The target is a YdcF family protein from Bacillota, possibly one domain of a longer sequence, and the binder is a 68-residue minibinder. Every structure and every binding effect described here was computed; nothing was measured.

Target sequence: MSDALGICLYGKRDGTCMADAAIVLGAAAQNGQVSPVYRERLNHAVLLYRQNYVNKIIVTGGRAEGSEISDAQAAKKYVIGQGIPKEDVLTENKSAVTRENLLYSREIMESEGMVTALIVSDPLHMKRGMFLAEDLGIEAYSSPTATSRYQSLRTKIPFLLRELFFYEGYKILKMFSI
Starting binder, the first baseline: DELIETLLLSLFKRPKEFIDETAKEDPDDDHYDYDIRELNSLKKRFLRFLRRRRRRRRRDEDEEEEEE

Backbone model:
Amino acid sequence: MSDALGICLYGKRDGTCMADAAIVLGAAAQNGQVSPVYRERLNHAVLLYRQNYVNKIIVTGGRAEGSEISDAQAAKKYVIGQGIPKEDVLTENKSAVTRENLLYSREIMESEGMVTALIVSDPLHMKRGMFLAEDLGIEAYSSPTATSRYQSLRTKIPFLLRELFFYEGYKILKMFSI
Amino acid sequence: DELIETLLLSLFKRPKEFIDETAKEDPDDDHYDYDIRELNSLKKRFLRFLRRRRRRRRRDEDEEEEEE
Repeated sequence: MSDALGICLYGKRDGTCMADAAIVLGAAAQNGQVSPVYRERLNHAVLLYRQNYVNKIIVTGGRAEGSEISDAQAAKKYVIGQGIPKEDVLTENKSAVTRENLLYSREIMESEGMVTALIVSDPLHMKRGMFLAEDLGIEAYSSPTATSRYQSLRTKIPFLLRELFFYEGYKILKMFSI
Repeated sequence: DELIETLLLSLFKRPKEFIDETAKEDPDDDHYDYDIRELNSLKKRFLRFLRRRRRRRRRDEDEEEEEE
């Protein structure tokens, strides 16, 4: 129960600061189109870029079964369409889960000489995202999406319950070094 | 050790049903497909861990029987 409160409270934190890149945590794309959840995360990253908090955006997500392009490729297309230069949008096309979003983004950061990152996701997802980033040794700061699709209690509570489930799962993995 | 395994098994007794029930409350939740992928990955890691501990525990029991 206290972890559920912690997830809610962590989601209200705004750690936005200048950083080398924004890492946008993945959500599904369908038929080459970013989902509403992913679109709002990407809109936030575009805002961070326009406000000069970052000069690179890392978009994440591999190719879902039956899709011609990866989630990250769909996200890059969206972000470029919003006016971001294509050379400032970096992709990892291999991840299927949130931990892998961060793992492969770390590889990009290492190859590009980047040290710091803003983690961009929905407020209720942020504690798990930050937990995983810390576990991977990323110097990360939270930047939750203000326009998240999860605005009402009807949508927040189911999402929170799933986030709590996964957060507890990853705590156990770390506890036993699994 | 047995308590730890019991807790882990209880945690994942009906995980897909739990996720499906929460998705039922918000059928337009775009994160569901991602959550199912996350669940499958997590479940594999826990099950692999539990199988390894069960093998170690059985070896220890066999060694104790041999000492008798």

## Trial 1: Glu38Gln

The Glu38Gln variant is thought to leave this binder just as able to bind the target, so the baseline stayed as it was. Residue 38 sits in the binder's second helix. As Glu, it lay against the target's Val97, Phe166 and Tyr170, hydrogen-bonded to Tyr170 and the backbone of Thr98, and formed a salt bridge with Arg128. Gln gave up the salt bridge and the Tyr170 contacts, but kept Val97, Phe166 and the Thr98 backbone, and added a hydrogen bond to Thr98's side chain. Gln is close to Glu in size and still polar, which probably let it stay in the same site without the charge.

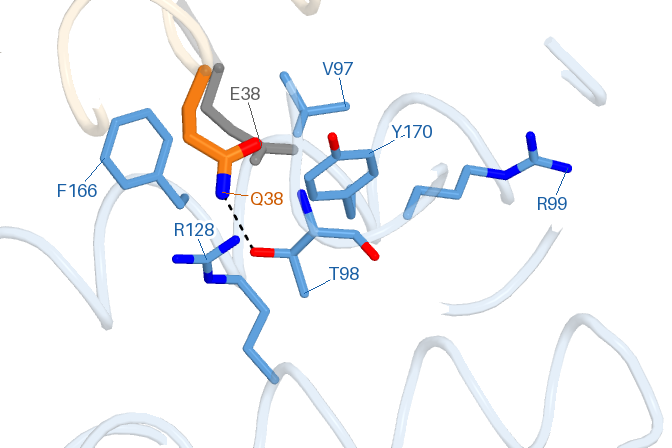
Glu38Gln with the target's Val97, Thr98, Arg99, Arg128, Phe166 and Tyr170; the old side chain is gray, the new one orange and the target's residues blue. The close-ups each come from a single predicted structure, whose polar contacts are dashed; the discussion ignores those that don't recur across predictions.

## Trial 2: Asp35Ser/Phe49Asp

Per the predictions, Asp35Ser/Phe49Asp appears to be neutral, and the baseline was kept. Both positions are in the second helix. Asp35 had a salt bridge with the target's Arg162 and also touched Phe166; Ser35 kept only a hydrogen bond to Arg162. Phe49 had rested on Ile178, whereas Asp49 made just slight contact with Leu173 and Phe176. Both new side chains do less than the old ones, so the contacts don't account for the even result. Since the two were changed together, one could also be hiding the effect of the other.

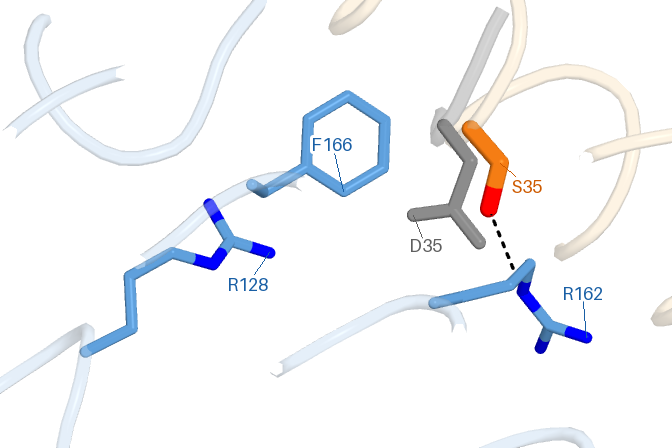
Asp35Ser, shown with the target's Arg128, Arg162 and Phe166.

## Trial 3: Leu11Pro/Phe46Leu

In the presence of Leu11Pro/Phe46Leu, binding to the target appears diminished, and the baseline stayed in place. Leu11, in the first helix, had only light contact with the target's Phe165 and Ile172. Phe46, in the second, was buried against Ile172, Leu173 and Ile178. The model could not place the variant reliably on the target, so there are no new contacts to compare. Proline tends to break helices, which may be part of the story, but this pair can't show which mutation did the harm.

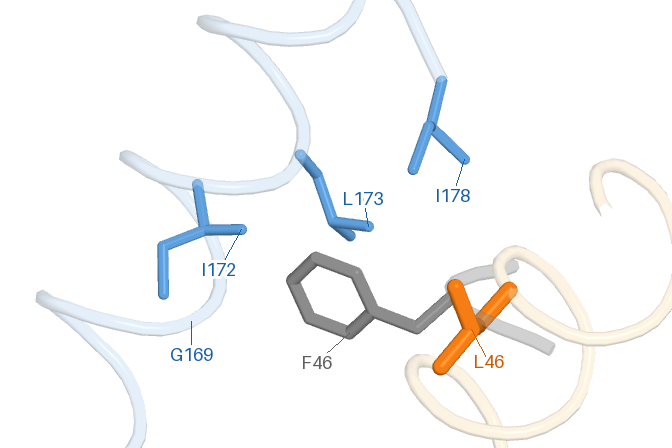
Phe46Leu, shown with the target's Gly169, Ile172, Leu173 and Ile178.

## Trial 4: Ile4Phe

The Ile4Phe variant is thought to leave this binder just as able to bind the target, and the baseline didn't change. Residue 4 is near the start of the first helix, where Ile touched the target's Phe176. Phe touched the same residue. Swapping one hydrophobic side chain for another probably preserved what little this position does. The only other difference was that the binder's Asp30 lost its contact with the target's Pro36.

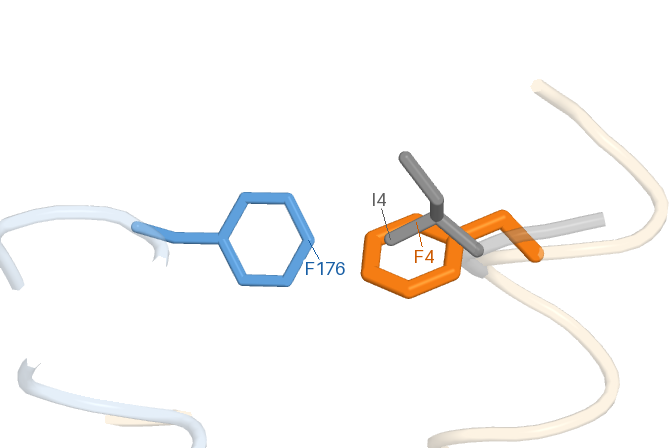
Ile4Phe, shown with the target's Phe176.

## Trial 5: Glu38Trp

Per the predictions, Glu38Trp appears to compromise binding, so it was dropped. This is the second-helix position from trial 1, where Glu reaches Val97, Thr98, Arg128, Phe166 and Tyr170 on the target. With Trp there, no dependable placement on the target came out. Loss of charge alone is a weak explanation, because Gln is uncharged too and was tolerated. The likelier problem is that Trp is much bulkier and mostly hydrophobic in a spot that had held a mid-sized polar group.

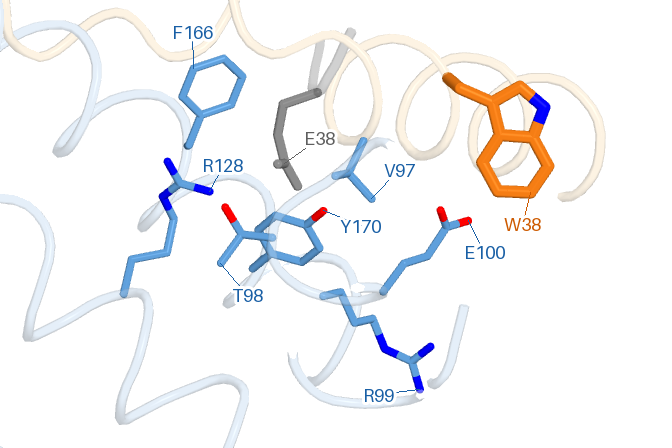
Glu38Trp laid onto the earlier design's pose, with the target's Val97, Thr98, Arg99, Glu100, Arg128, Phe166 and Tyr170.

## Trial 6: Glu38Lys

In the presence of Glu38Lys, binding to the target appears diminished, and the baseline held. Glu38 had paired its negative charge with the target's Arg128. Lys puts a positive charge in the same place, and again the model gave no trustworthy pose. Repulsion between Lys and Arg128 is a reasonable inference, and it fits with neutral Gln having been acceptable.

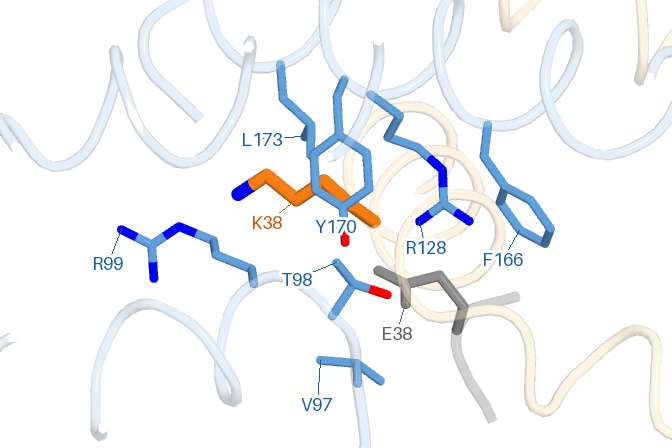
Glu38Lys laid onto the earlier design's pose, with the target's Val97, Thr98, Arg99, Arg128, Phe166, Tyr170 and Leu173.

## Trial 7: Tyr34Gln

The Tyr34Gln variant is thought to leave this binder better able to bind the target, and it became the new baseline. Residue 34 is near the start of the second helix. Tyr had lain over the target's Gly26, Ala27 and Val97 and hydrogen-bonded to Asn101. Gln replaced all of that with one hydrogen bond to the backbone of Gly26. On a simple count of contacts this looks like a loss, so they don't explain the gain. Small shifts also appeared in the first helix, with Phe18 now touching the target's Arg162 and Ile19 no longer doing so.

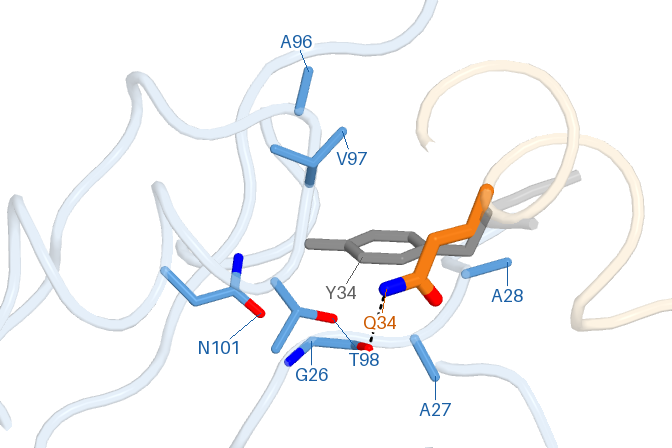
Tyr34Gln, shown with the target's Gly26, Ala27, Ala28, Ala96, Val97, Thr98 and Asn101.

## Trial 8: Ile4Pro/Glu38Asp

Per the predictions, Ile4Pro/Glu38Asp appears to compromise binding, and by a wide margin; the baseline stayed. Ile4 had touched the target's Phe176 from the first helix. Glu38 had its salt bridge with Arg128, hydrogen bonds to Tyr170 and the Thr98 backbone, and packing on Val97 and Phe166. Neither new residue could be placed with confidence. Asp keeps the charge but is shorter than Glu, and Pro fits poorly in most helices, so either could be to blame. The pair doesn't separate them.

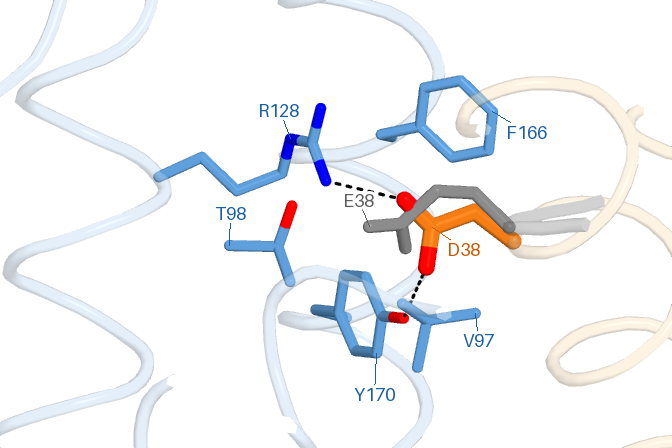
Glu38Asp, shown with the target's Val97, Thr98, Arg128, Phe166 and Tyr170.

## Trial 9: Asp30Ala/Arg45Met

In the presence of Asp30Ala/Arg45Met, binding to the target appears unaffected, and the baseline was kept. Asp30, in the loop between the helices, had hydrogen-bonded to the target's Ser35 and to the backbone of Val37. Ala30 instead touched Ala28 and Val37, with a backbone-to-backbone hydrogen bond to Ala28. Arg45, in the second helix, sat near the target's like-charged Arg99, packed on Leu173 and Ile178, and hydrogen-bonded to Ile178's backbone. Met45 packed on Tyr170 and Leu173. Each site swapped polar contacts for more hydrophobic ones, perhaps at little net cost, though the separate effects are unknown.

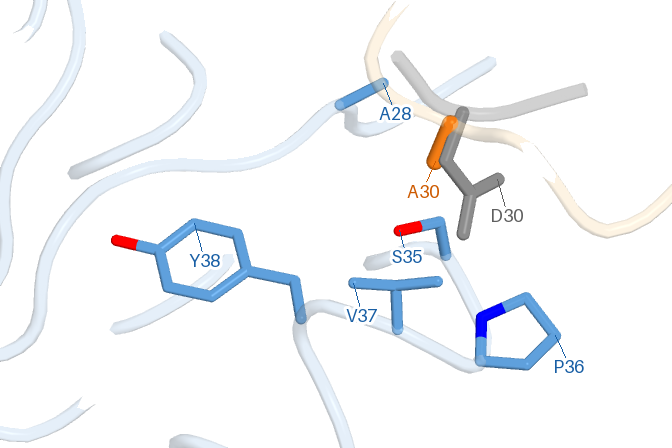
Asp30Ala, shown with the target's Ala28, Ser35, Pro36, Val37 and Tyr38.

## Trial 10: Leu3Ala

The Leu3Ala variant is thought to leave this binder just as able to bind the target, so the baseline carried on. Residue 3, near the start of the first helix, had no steady contact with the target as Leu and none as Ala. Trimming a side chain that isn't at the interface would be expected to matter little. The binder's Pro15 did lose its contact with the target's Phe165, with no visible penalty.

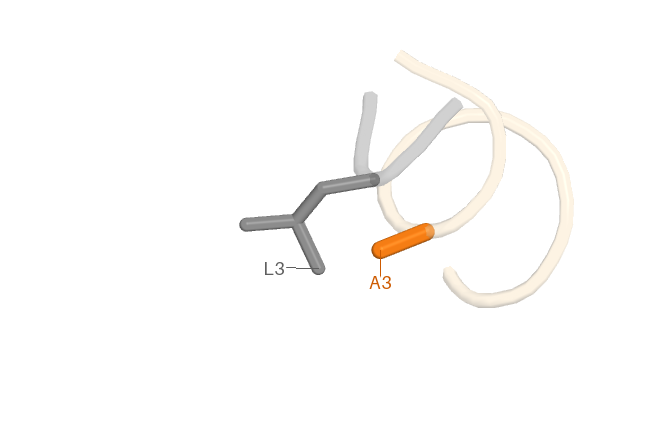
Leu3Ala, with no target residue close enough to be drawn.

## Trial 11: Pro15Gln/Asp30Pro

Per the predictions, Pro15Gln/Asp30Pro appears to boost binding, and the pair became the new baseline. Residue 15, in the first helix, touched the target's Phe165 both before and after. In the loop, Asp30 lost its hydrogen bonds to Ser35 and the Val37 backbone, while Pro30 lay against Ala28, Ser35 and Val37. A rigid, hydrophobic Pro may suit that small patch, and Gln is generally easier on a helix than Pro. Either idea could hold, and the trial doesn't say which mutation helped.

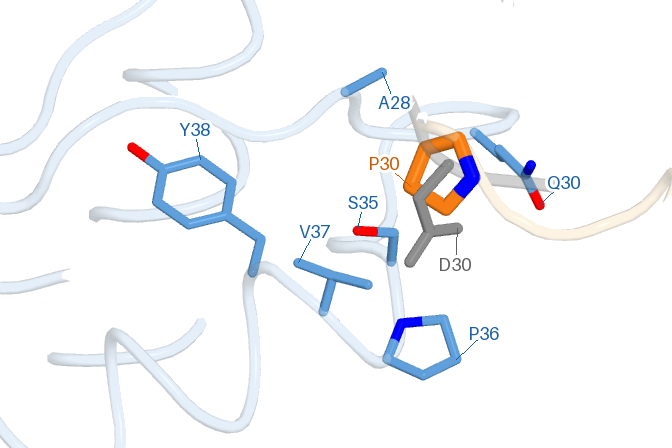
Asp30Pro, shown with the target's Ala28, Gln30, Ser35, Pro36, Val37 and Tyr38.

## Trial 12: Phe46Met

In the presence of Phe46Met, binding to the target appears unaffected, and the baseline stayed put. Phe46, in the second helix, packed on the target's Gly169, Ile172, Leu173 and Ile178. Met46 kept all of these except Ile178. Met is also large and hydrophobic, which probably explains why the swap was tolerated.

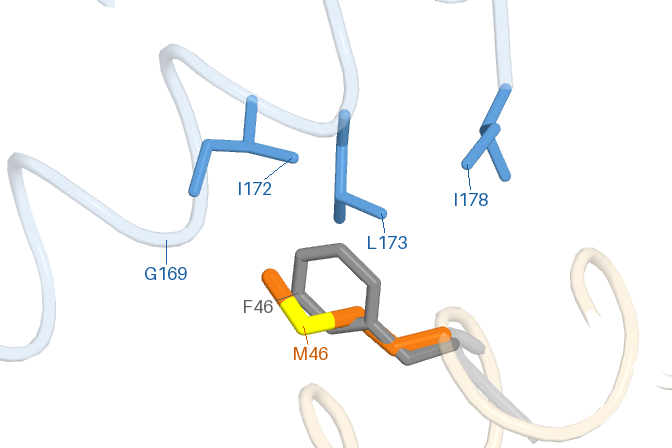
Phe46Met, shown with the target's Gly169, Ile172, Leu173 and Ile178.

## Trial 13: Leu42Tyr

The Leu42Tyr variant is thought to leave this binder less able to bind the target, so it wasn't carried forward. Leu42 sits mid-interface in the second helix, against the target's Phe166, Gly169, Tyr170 and Leu173. Tyr42 touched all four and even added a hydrogen bond to Phe166's backbone. Nearby, though, the binder's Glu38 lost its hydrogen bond to Tyr170. Tyr's extra bulk and polar hydroxyl may sit poorly in this hydrophobic spot, but the contacts alone wouldn't have predicted the drop.

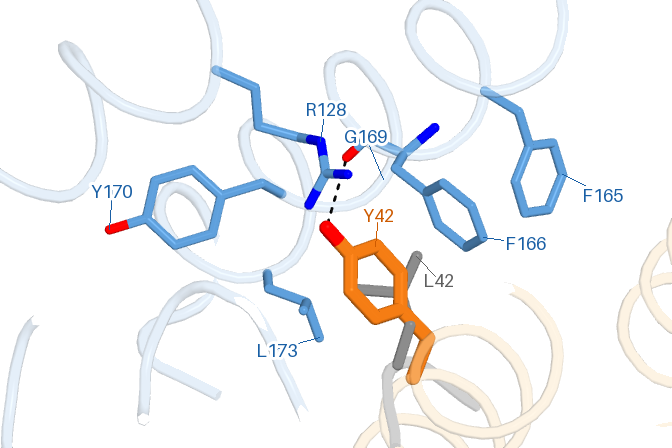
Leu42Tyr, shown with the target's Arg128, Phe165, Phe166, Gly169, Tyr170 and Leu173.

## Trial 14: Gln34Leu/Leu42Phe

Per the predictions, Gln34Leu/Leu42Phe appears to compromise binding severely, and the baseline was kept. Leu34 touched the target's Ala27 and Ala28 but lost Gln's hydrogen bond to the Gly26 backbone, since its side chain has no polar group. Phe42 kept the same four neighbours as Leu42. The binder's Arg37 also lost its hydrogen bond to the backbone of Ala96. The lost polar contacts may matter, but the size of the drop can't be assigned to either mutation.

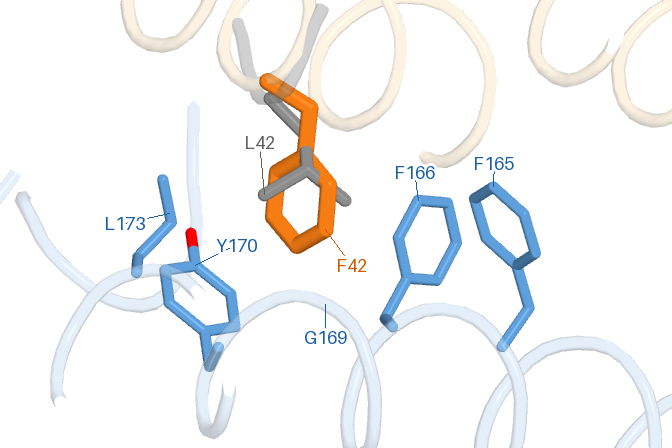
Leu42Phe, shown with the target's Phe165, Phe166, Gly169, Tyr170 and Leu173.

## Trial 15: His31Met

In the presence of His31Met, binding to the target appears enhanced, and this became the new baseline. His31, in the loop, had packed on the target's Arg162. Met31 turned to Ala27 and Val37 instead. A flexible hydrophobic side chain probably suits those two hydrophobic residues better than His does. The binder's Asp26 also gained a salt bridge with the target's Arg149.

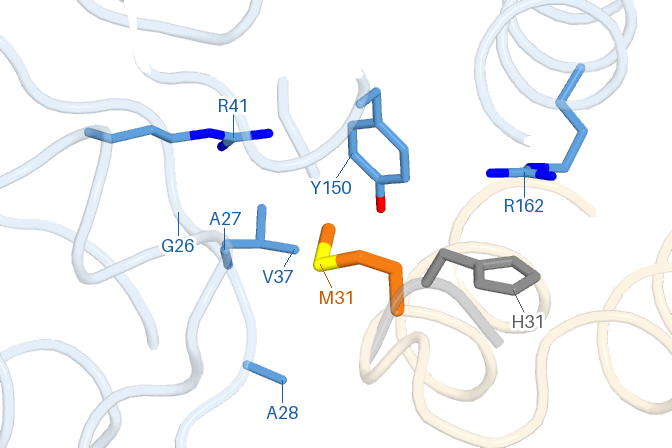
His31Met, shown with the target's Gly26, Ala27, Ala28, Val37, Arg41, Tyr150 and Arg162.

## Trial 16: Gln34Tyr

The Gln34Tyr variant is thought to leave this binder less able to bind the target, and the baseline stood. This put back the residue that trial 7 had removed. Tyr regained its packing on Gly26, Ala27 and Val97 and its hydrogen bond to Asn101, and lost Gln's hydrogen bond to the Gly26 backbone. More contacts again went with a poorer prediction. The contacts don't say why, but the direction agrees with trial 7.

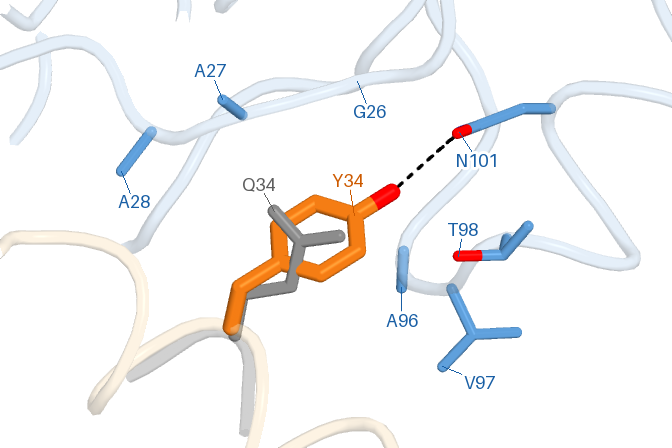
Gln34Tyr, shown with the target's Gly26, Ala27, Ala28, Ala96, Val97, Thr98 and Asn101.

## Trial 17: Gln34Tyr/Asp35Gln

Per the predictions, Gln34Tyr/Asp35Gln appears to compromise binding, so the baseline was unchanged. Tyr34 made the same contacts as in trial 16. Gln35 still hydrogen-bonded to the target's Arg162 but, being uncharged, lost Asp's salt bridge. Tyr34 was already unfavorable by itself, so whether Gln35 added any harm is unclear.

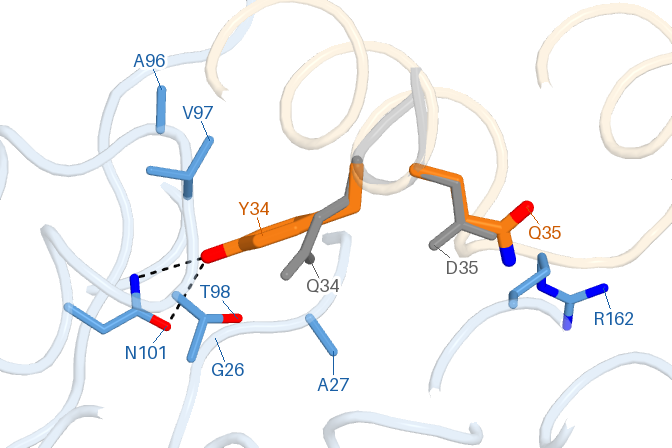
Gln34Tyr/Asp35Gln, shown with the target's Gly26, Ala27, Ala96, Val97, Thr98, Asn101 and Arg162.

## What this target wants from a binder

The best design overall was the one from trial 15, carrying Pro15Gln, Asp30Pro, His31Met and Tyr34Gln. It is predicted to bind far better than the starting binder.

Final binder sequence: DELIETLLLSLFKRQKEFIDETAKEDPDDPMYDQDIRELNSLKKRFLRFLRRRRRRRRRDEDEEEEEE

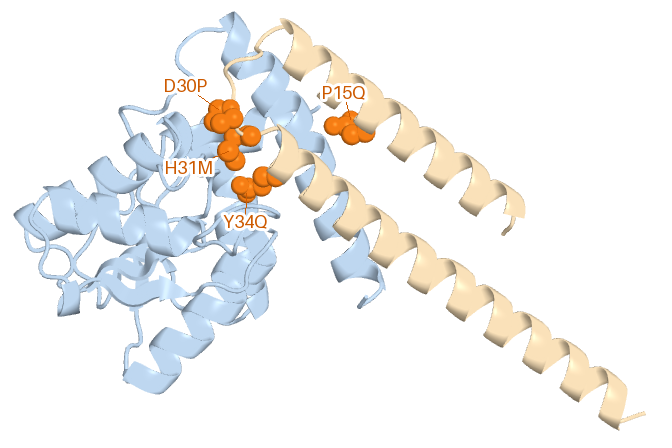
The whole final complex, with the target pale blue, the binder pale orange, and the side chains that differ from the start as orange spheres.

The predictions favor a hydrophobic stripe along the binder's two helices, facing the target's Phe165, Phe166, Leu173 and neighbours. Position 42 is at its center and did best as Leu: Tyr was worse, and Phe was tested only alongside another mutation. Position 46 accepted Phe or Met. Position 4 accepted Ile or Phe, and position 3 hardly matters.

Position 38 wants a mid-sized polar side chain, either Glu or Gln. Lys and Trp were both unfavorable there, and Asp failed only in a pair, so its own effect is open. Position 34 favors Gln over Tyr, a result seen in two different baselines even though Tyr makes more contacts.

In the loop, position 31 favors Met, near Ala27 and Val37. Pro30 came in with Gln15, so the credit for that gain remains shared. The target also offers several arginines, and the final model meets Arg149, Arg162 and Arg128 with acidic residues at 26, 29, 35 and 38. Position 35 is less settled, since its replacements were only tried in pairs.

What to avoid is positive charge facing Arg128, and bulk at position 38. Be wary of new prolines within the helices too, though both that were tried came with a second mutation. And don't judge a mutation by its number of contacts alone: positions 34 and 42 both show how that can mislead.